Interviewer: How does a binder cover a greasy patch ringed by acidic side chains and exposed backbone? That is the problem at this site on a DUF3081 domain-containing protein from Alteromonadaceae.

The target sequence is: MKNDIDSKFILSVFDKIIQHGEKKGEEHFLMGIKVYTDFDGYTLFVEDAQVQLNFGFHNKYHFNYEKEEHCEKFIKKLKAIDDEY

The starting minibinder, 93 residues long, is: SAEKERKFARKEKLFQRIFREARALRGRVPKMSYEAALREVRALQREFEAIPLDKKEDPNDAYFAYFQAFIMILRTFVKIEQVKREREAAANN

Here is the predicted structure of the unmutated complex.
Amino acid sequence: MKNDIDSKFILSVFDKIIQHGEKKGEEHFLMGIKVYTDFDGYTLFVEDAQVQLNFGFHNKYHFNYEKEEHCEKFIKKLKAIDDEY
Amino acid sequence: SAEKERKFARKEKLFQRIFREARALRGRVPKMSYEAALREVRALQREFEAIPLDKKEDPNDAYFAYFQAFIMILRTFVKIEQVKREREAAANN
Repeated sequence: MKNDIDSKFILSVFDKIIQHGEKKGEEHFLMGIKVYTDFDGYTLFVEDAQVQLNFGFHNKYHFNYEKEEHCEKFIKKLKAIDDEY
Repeated sequence: SAEKERKFARKEKLFQRIFREARALRGRVPKMSYEAALREVRALQREFEAIPLDKKEDPNDAYFAYFQAFIMILRTFVKIEQVKREREAAANN
């Protein structure tokens, strides 16, 4: 499941969080999801308390999580944002 | 078409340039006056806003570069305000 997600979907959700989320310093927060970048600005991060998604050059992304159920819940949150906005 | 391909290539490169310039400006902020730094980041912001992004038609690389530039401009604004606060604190003591 983790590598079946369309990179366009990920970027669309990131966009919606930036546009509609609460700005907190250098980060944006929406519906339990936080977005930010690494120190140098090259990697985009999308995360909740249990799952971190990193998105880099050439549409390469990786999910970091301990349990599959955490990733499934995380993906549902991303889909909810995409549906809502 | 070649025109469409040139348009996409220019757009990605424009966002990448704005990203690099914003990042460089952010590094210079501690050595700049508040007004000079603010003037420069606002100029970059205006350039950024002038580049139309079609989220449906533009390739993901242009879309990614757009986000890099957007966030780095924000981080530069934050740095400008951070440095201002630090200077005010130092002046009050």

Designer: The binder's third helix lies across the target's Leu11, Phe14, Ile18 and Leu44, while basic side chains meet the target's Asp15, Glu26 and Asp40. All structures and outcomes here are computed predictions, with nothing measured at the bench.

Interviewer: What does F67G, in the third helix, do?

Designer: It ranks far worse than the start. The binder's Phe67 nestles among the target's Leu11, Phe14, Asp15, Ile18 and Leu44. Glycine probably leaves that hollow empty and loosens the helix, and no reliable binding pose emerges.

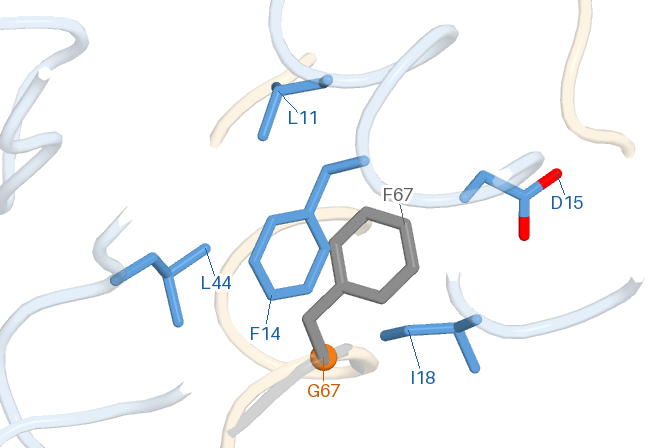
F67G laid onto the earlier pose, with the old side chain gray, the new residue orange, and target Leu11, Phe14, Asp15, Ile18 and Leu44 blue. Each close-up shows one of several predicted models, with close polar atoms joined by dashes; the text follows the consensus of the predictions, so the two can differ.

Interviewer: And Q68M, next door?

Designer: It is expected to hurt badly. The binder's Gln68 hydrogen-bonds to the backbone of target Gly41 and rests against target Phe57. Methionine has no amide for that bond, a plausible cause, though the variant cannot be placed with confidence.

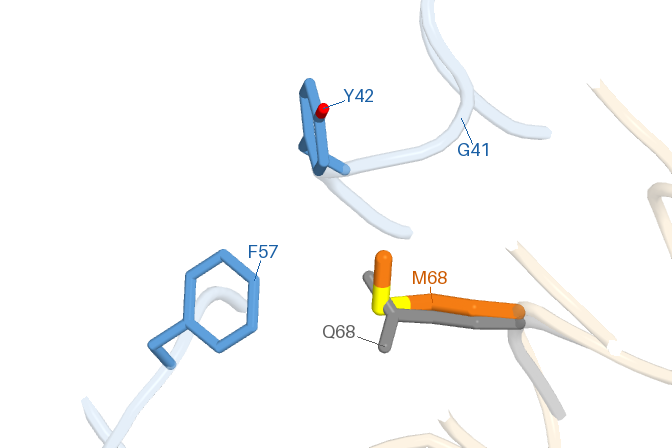
Q68M laid onto the earlier pose, with target Gly41, Tyr42 and Phe57.

Interviewer: How does Y66L fare on the same helix?

Designer: It ranks worse, and its pose is uncertain. The binder's Tyr66 only grazes target Asp15 and Gln19, so direct contacts don't explain the drop.

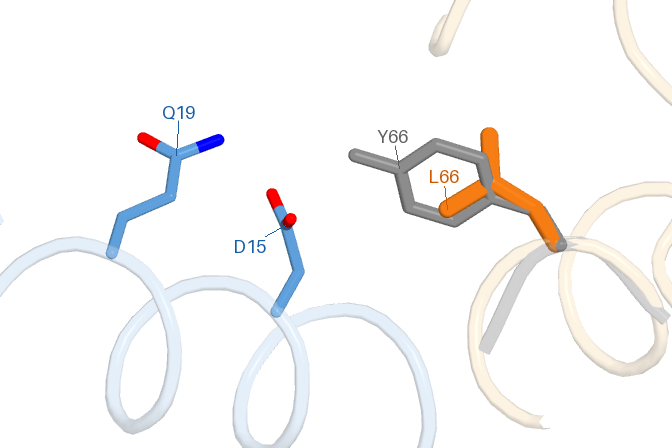
Y66L beside target Asp15 and Gln19.

Interviewer: What about M72I, further along?

Designer: It underperforms heavily in silico, again without a dependable pose. The binder's Met72 merely brushes target Asp40 and Gly41. Isoleucine branches close to the backbone and may fit the helix less well, but that is conjecture.

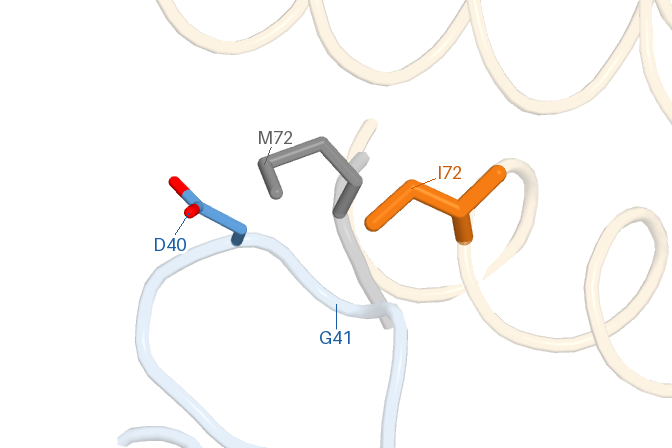
M72I near target Asp40 and Gly41.

Interviewer: What happens with F67W?

Designer: That ranks worse than the start, which remains the current lead. Tryptophan may be too bulky for the space phenylalanine fills between target Leu11, Phe14, Ile18 and Leu44. The modelled complex is too uncertain to show new contacts.

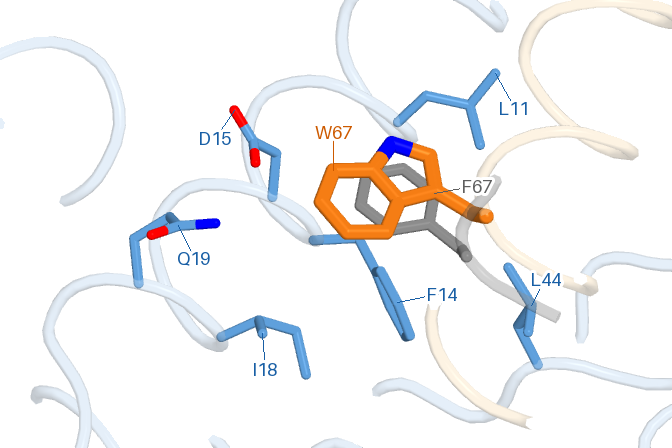
F67W among target Leu11, Phe14, Asp15, Ile18, Gln19 and Leu44.

Interviewer: And I71M, one helical turn on?

Designer: It ranks far better and becomes the current lead. The binder's Ile71 touches target Phe14, Ile18 and Thr37, whereas methionine meets Ile18, Tyr36 and Thr37. Its longer, flexible chain seems to reach the target's strand more comfortably. The binder's Gln68 also gains a hydrogen bond to the backbone of target Tyr42.

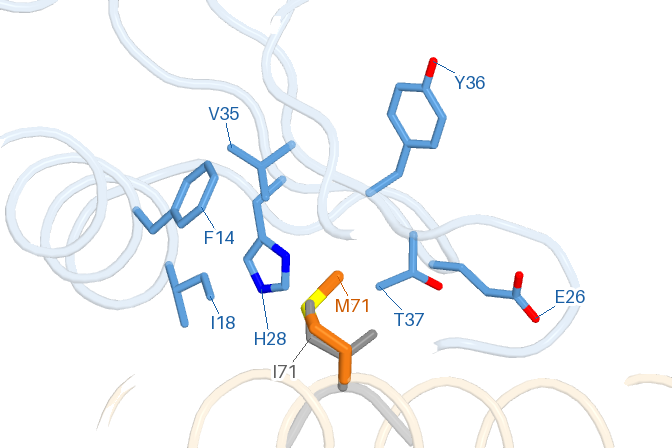
I71M with target residues including Phe14, Ile18, Tyr36 and Thr37.

Interviewer: With Met71 in place, what does R75K do?

Designer: It is expected to help, and it is kept. Lysine preserves this third-helix position's salt bridge to target Glu26 and hydrogen bonds to Thr37 and the Asp38 backbone. It trades arginine's contacts with target Phe39 for packing and a backbone bond at Thr37. Meanwhile, the binder's Arg26 leaves target Glu26 for Phe39, so the slimmer lysine may let the basic residues share this edge better.

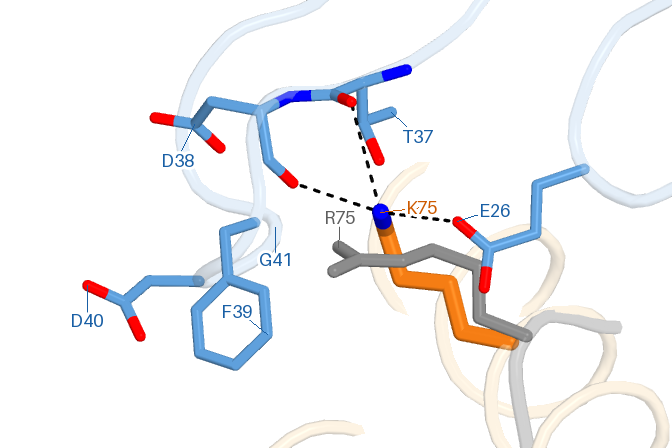
R75K with target Glu26 and Thr37 through Gly41.

Interviewer: How does V78A compare?

Designer: It underperforms the current lead in silico. The binder's Val78, further along the helix, covers target Gly25 and Glu26, while alanine reaches only Glu26. Binder Met71, Leu74 and Lys75 also lose contacts, although Leu74 picks up target Lys23. Valine may help seat this whole stretch.

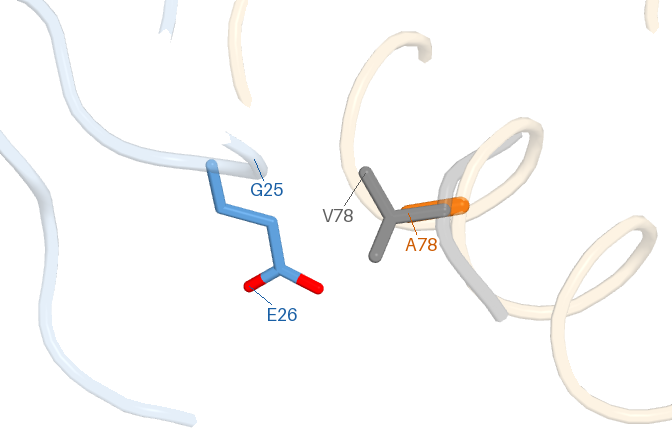
V78A opposite target Gly25 and Glu26.

Interviewer: Over in the first helix, what about F19N?

Designer: It ranks far worse. The binder's Phe19 lies against the target loop at Gly41 and Tyr42, and asparagine finds no lasting contact. A small polar amide is presumably a poor substitute for that broad ring.

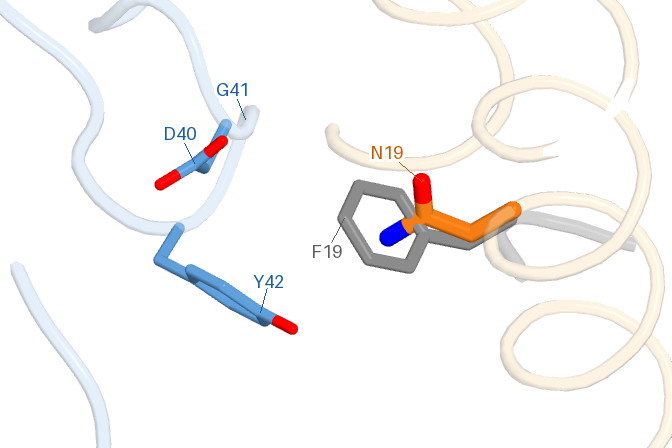
F19N beside target Asp40, Gly41 and Tyr42.

Interviewer: And F19V?

Designer: That too is expected to hurt greatly. Valine loses steady contact with the loop, even though binder Gln68 gains a bond to the backbone of target Gly41. Being nonpolar appears insufficient here without phenylalanine's reach or flat face.

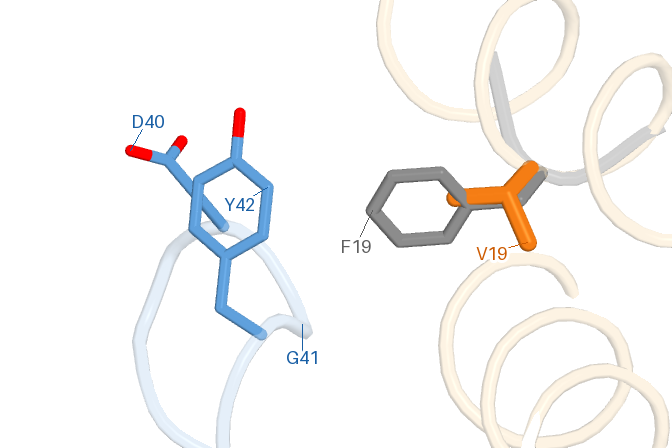
F19V beside target Asp40, Gly41 and Tyr42.

Interviewer: What does D61S do, early in the third helix?

Designer: It ranks about the same and is not carried forward. The binder's Asp61 skims target His58 and Asn59, and serine skims only Asn59. Binder Asn60 loses its bond to target Asn59, and binder Gln68 its contact with target Phe57, at no evident cost.

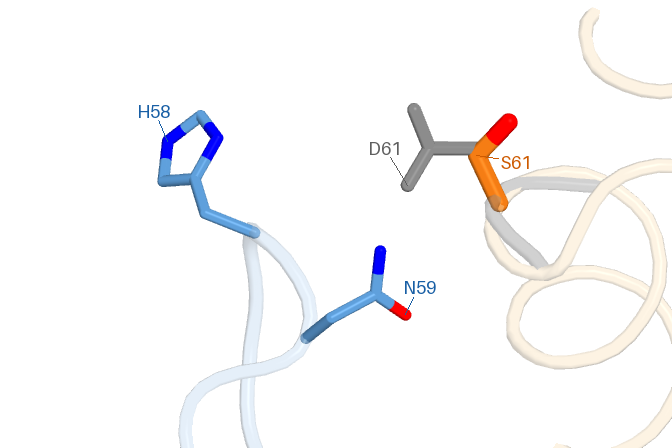
D61S near target His58 and Asn59.

Interviewer: How does the step to F67L turn out?

Designer: It outperforms the current lead in silico and replaces it. Leucine keeps target Leu11, Phe14, Asp15 and Leu44, giving up Ile18. The binder's Tyr63 now settles against target Ser12 and Asp15 and hydrogen-bonds to the latter, though binder Asn60 loses a bond to target Lys8. Alongside glycine and tryptophan, this suggests the hollow needs filling, but compactly enough to let neighbors approach.

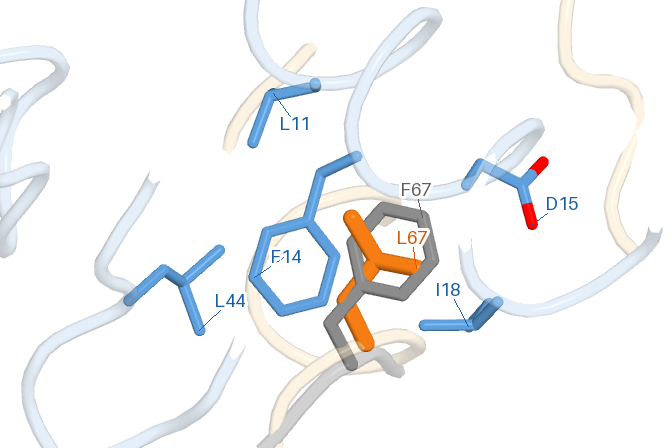
F67L among target Leu11, Phe14, Asp15, Ile18 and Leu44.

Interviewer: What about R23M, in the first helix?

Designer: The ranking hardly moves, so arginine stays. The binder's Arg23 forms a salt bridge with target Asp40, while methionine makes only glancing contact with Asp40 and Tyr42. The bridge may contribute little, as often happens when water competes for the charges.

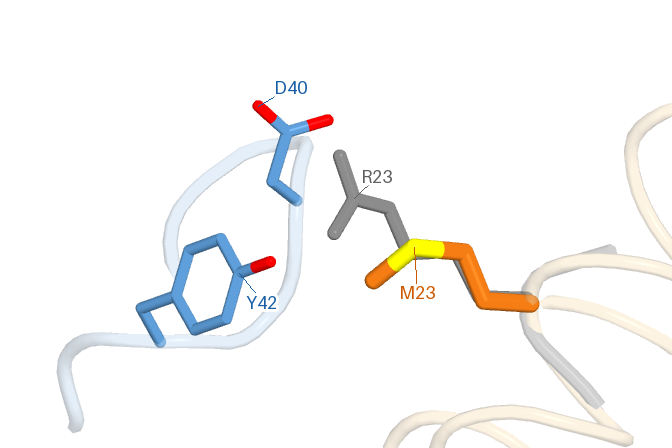
R23M with target Asp40 and Tyr42.

Interviewer: And D58E, in the loop before the third helix?

Designer: It ranks level with the current lead and is set aside. The binder's Asp58 scarcely reaches target Lys8. With glutamate, a backbone hydrogen bond to Lys8 appears, but brings no clear predicted benefit.

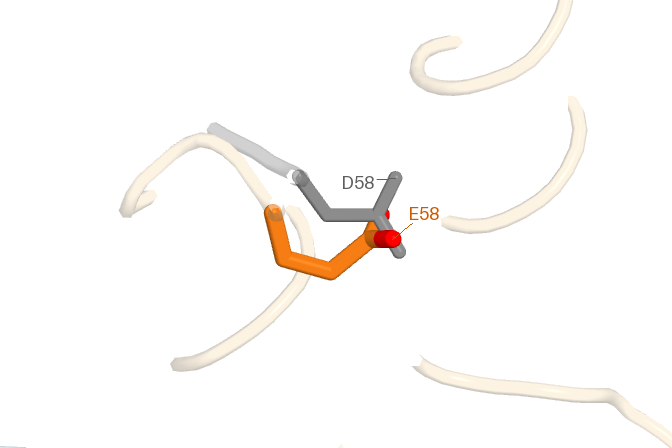
D58E, with no target residue close enough to be drawn.

Interviewer: What does K75M do?

Designer: It comes out about even in silico, and lysine is retained. Methionine gives up the salt bridge to target Glu26 and the bonds to the Thr37 and Asp38 backbone, and leans on Glu26 and Phe39. Nonpolar packing may compensate, so the charge looks dispensable.

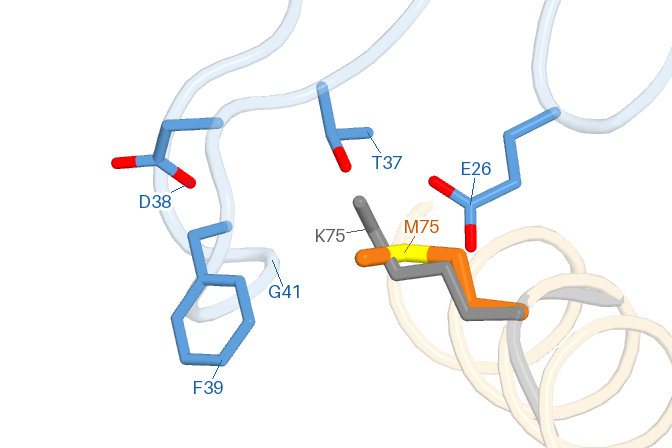
K75M with target Glu26, Thr37, Asp38, Phe39 and Gly41.

Interviewer: How about D58A?

Designer: It ranks better and is carried forward. Where aspartate makes only faint contact, the binder's Ala58 has a backbone hydrogen bond with target Lys8. Glutamate has that bond too, so it cannot alone explain the gain. Shedding the charge or shrinking the side chain may suit the loop.

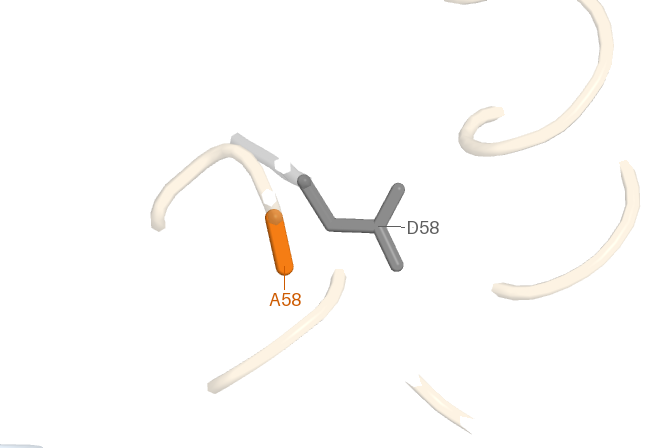
D58A, with no target residue near enough to be shown.

Interviewer: Which design ranks highest overall?

Designer: The one with mutations D58A+F67L+I71M+R75K. It ranks far better than the start, and its interface is predicted with confidence.

Its sequence is: SAEKERKFARKEKLFQRIFREARALRGRVPKMSYEAALREVRALQREFEAIPLDKKEAPNDAYFAYLQAFMMILKTFVKIEQVKREREAAANN

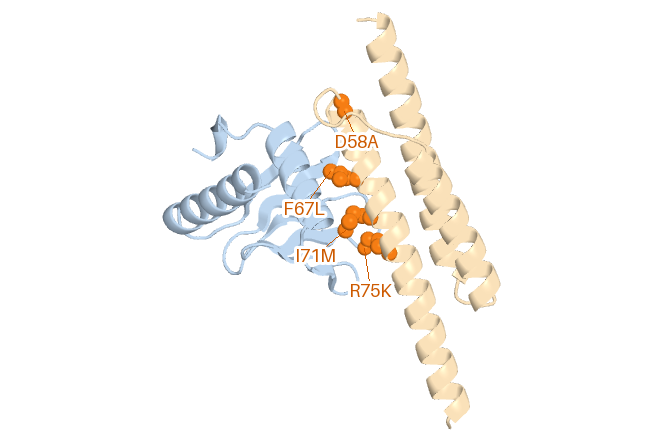
The whole final complex, target pale blue and binder pale orange, with the side chains of D58A+F67L+I71M+R75K as orange spheres.

Interviewer: So what does this target want from a binder?

Designer: The predictions favor a helix with carefully sized nonpolar side chains: a compact Leu67 in the hollow by target Leu11 and Phe14, a flexible Met71 reaching target Tyr36 and Thr37, and Val78 over target Gly25 and Glu26. Binder Tyr63, Phe64, Phe70 and Leu74 extend that surface, though no mutation probes them. At the target's Gly41 and Tyr42, the favored partners are the binder's aromatic Phe19 and its hydrogen-bonding Gln68.

The salt bridges probed seem less important. At binder position 75, lysine ranks above arginine but methionine does about as well, and Arg23 tolerates methionine too. At loop position 58, alanine is preferred to either acid.

The predictions argue against emptying or overfilling binder position 67, shrinking 19 or 78, or removing the amide at 68. They also favor keeping Tyr66 and Met72, since a residue that hardly meets the target can still be costly to replace.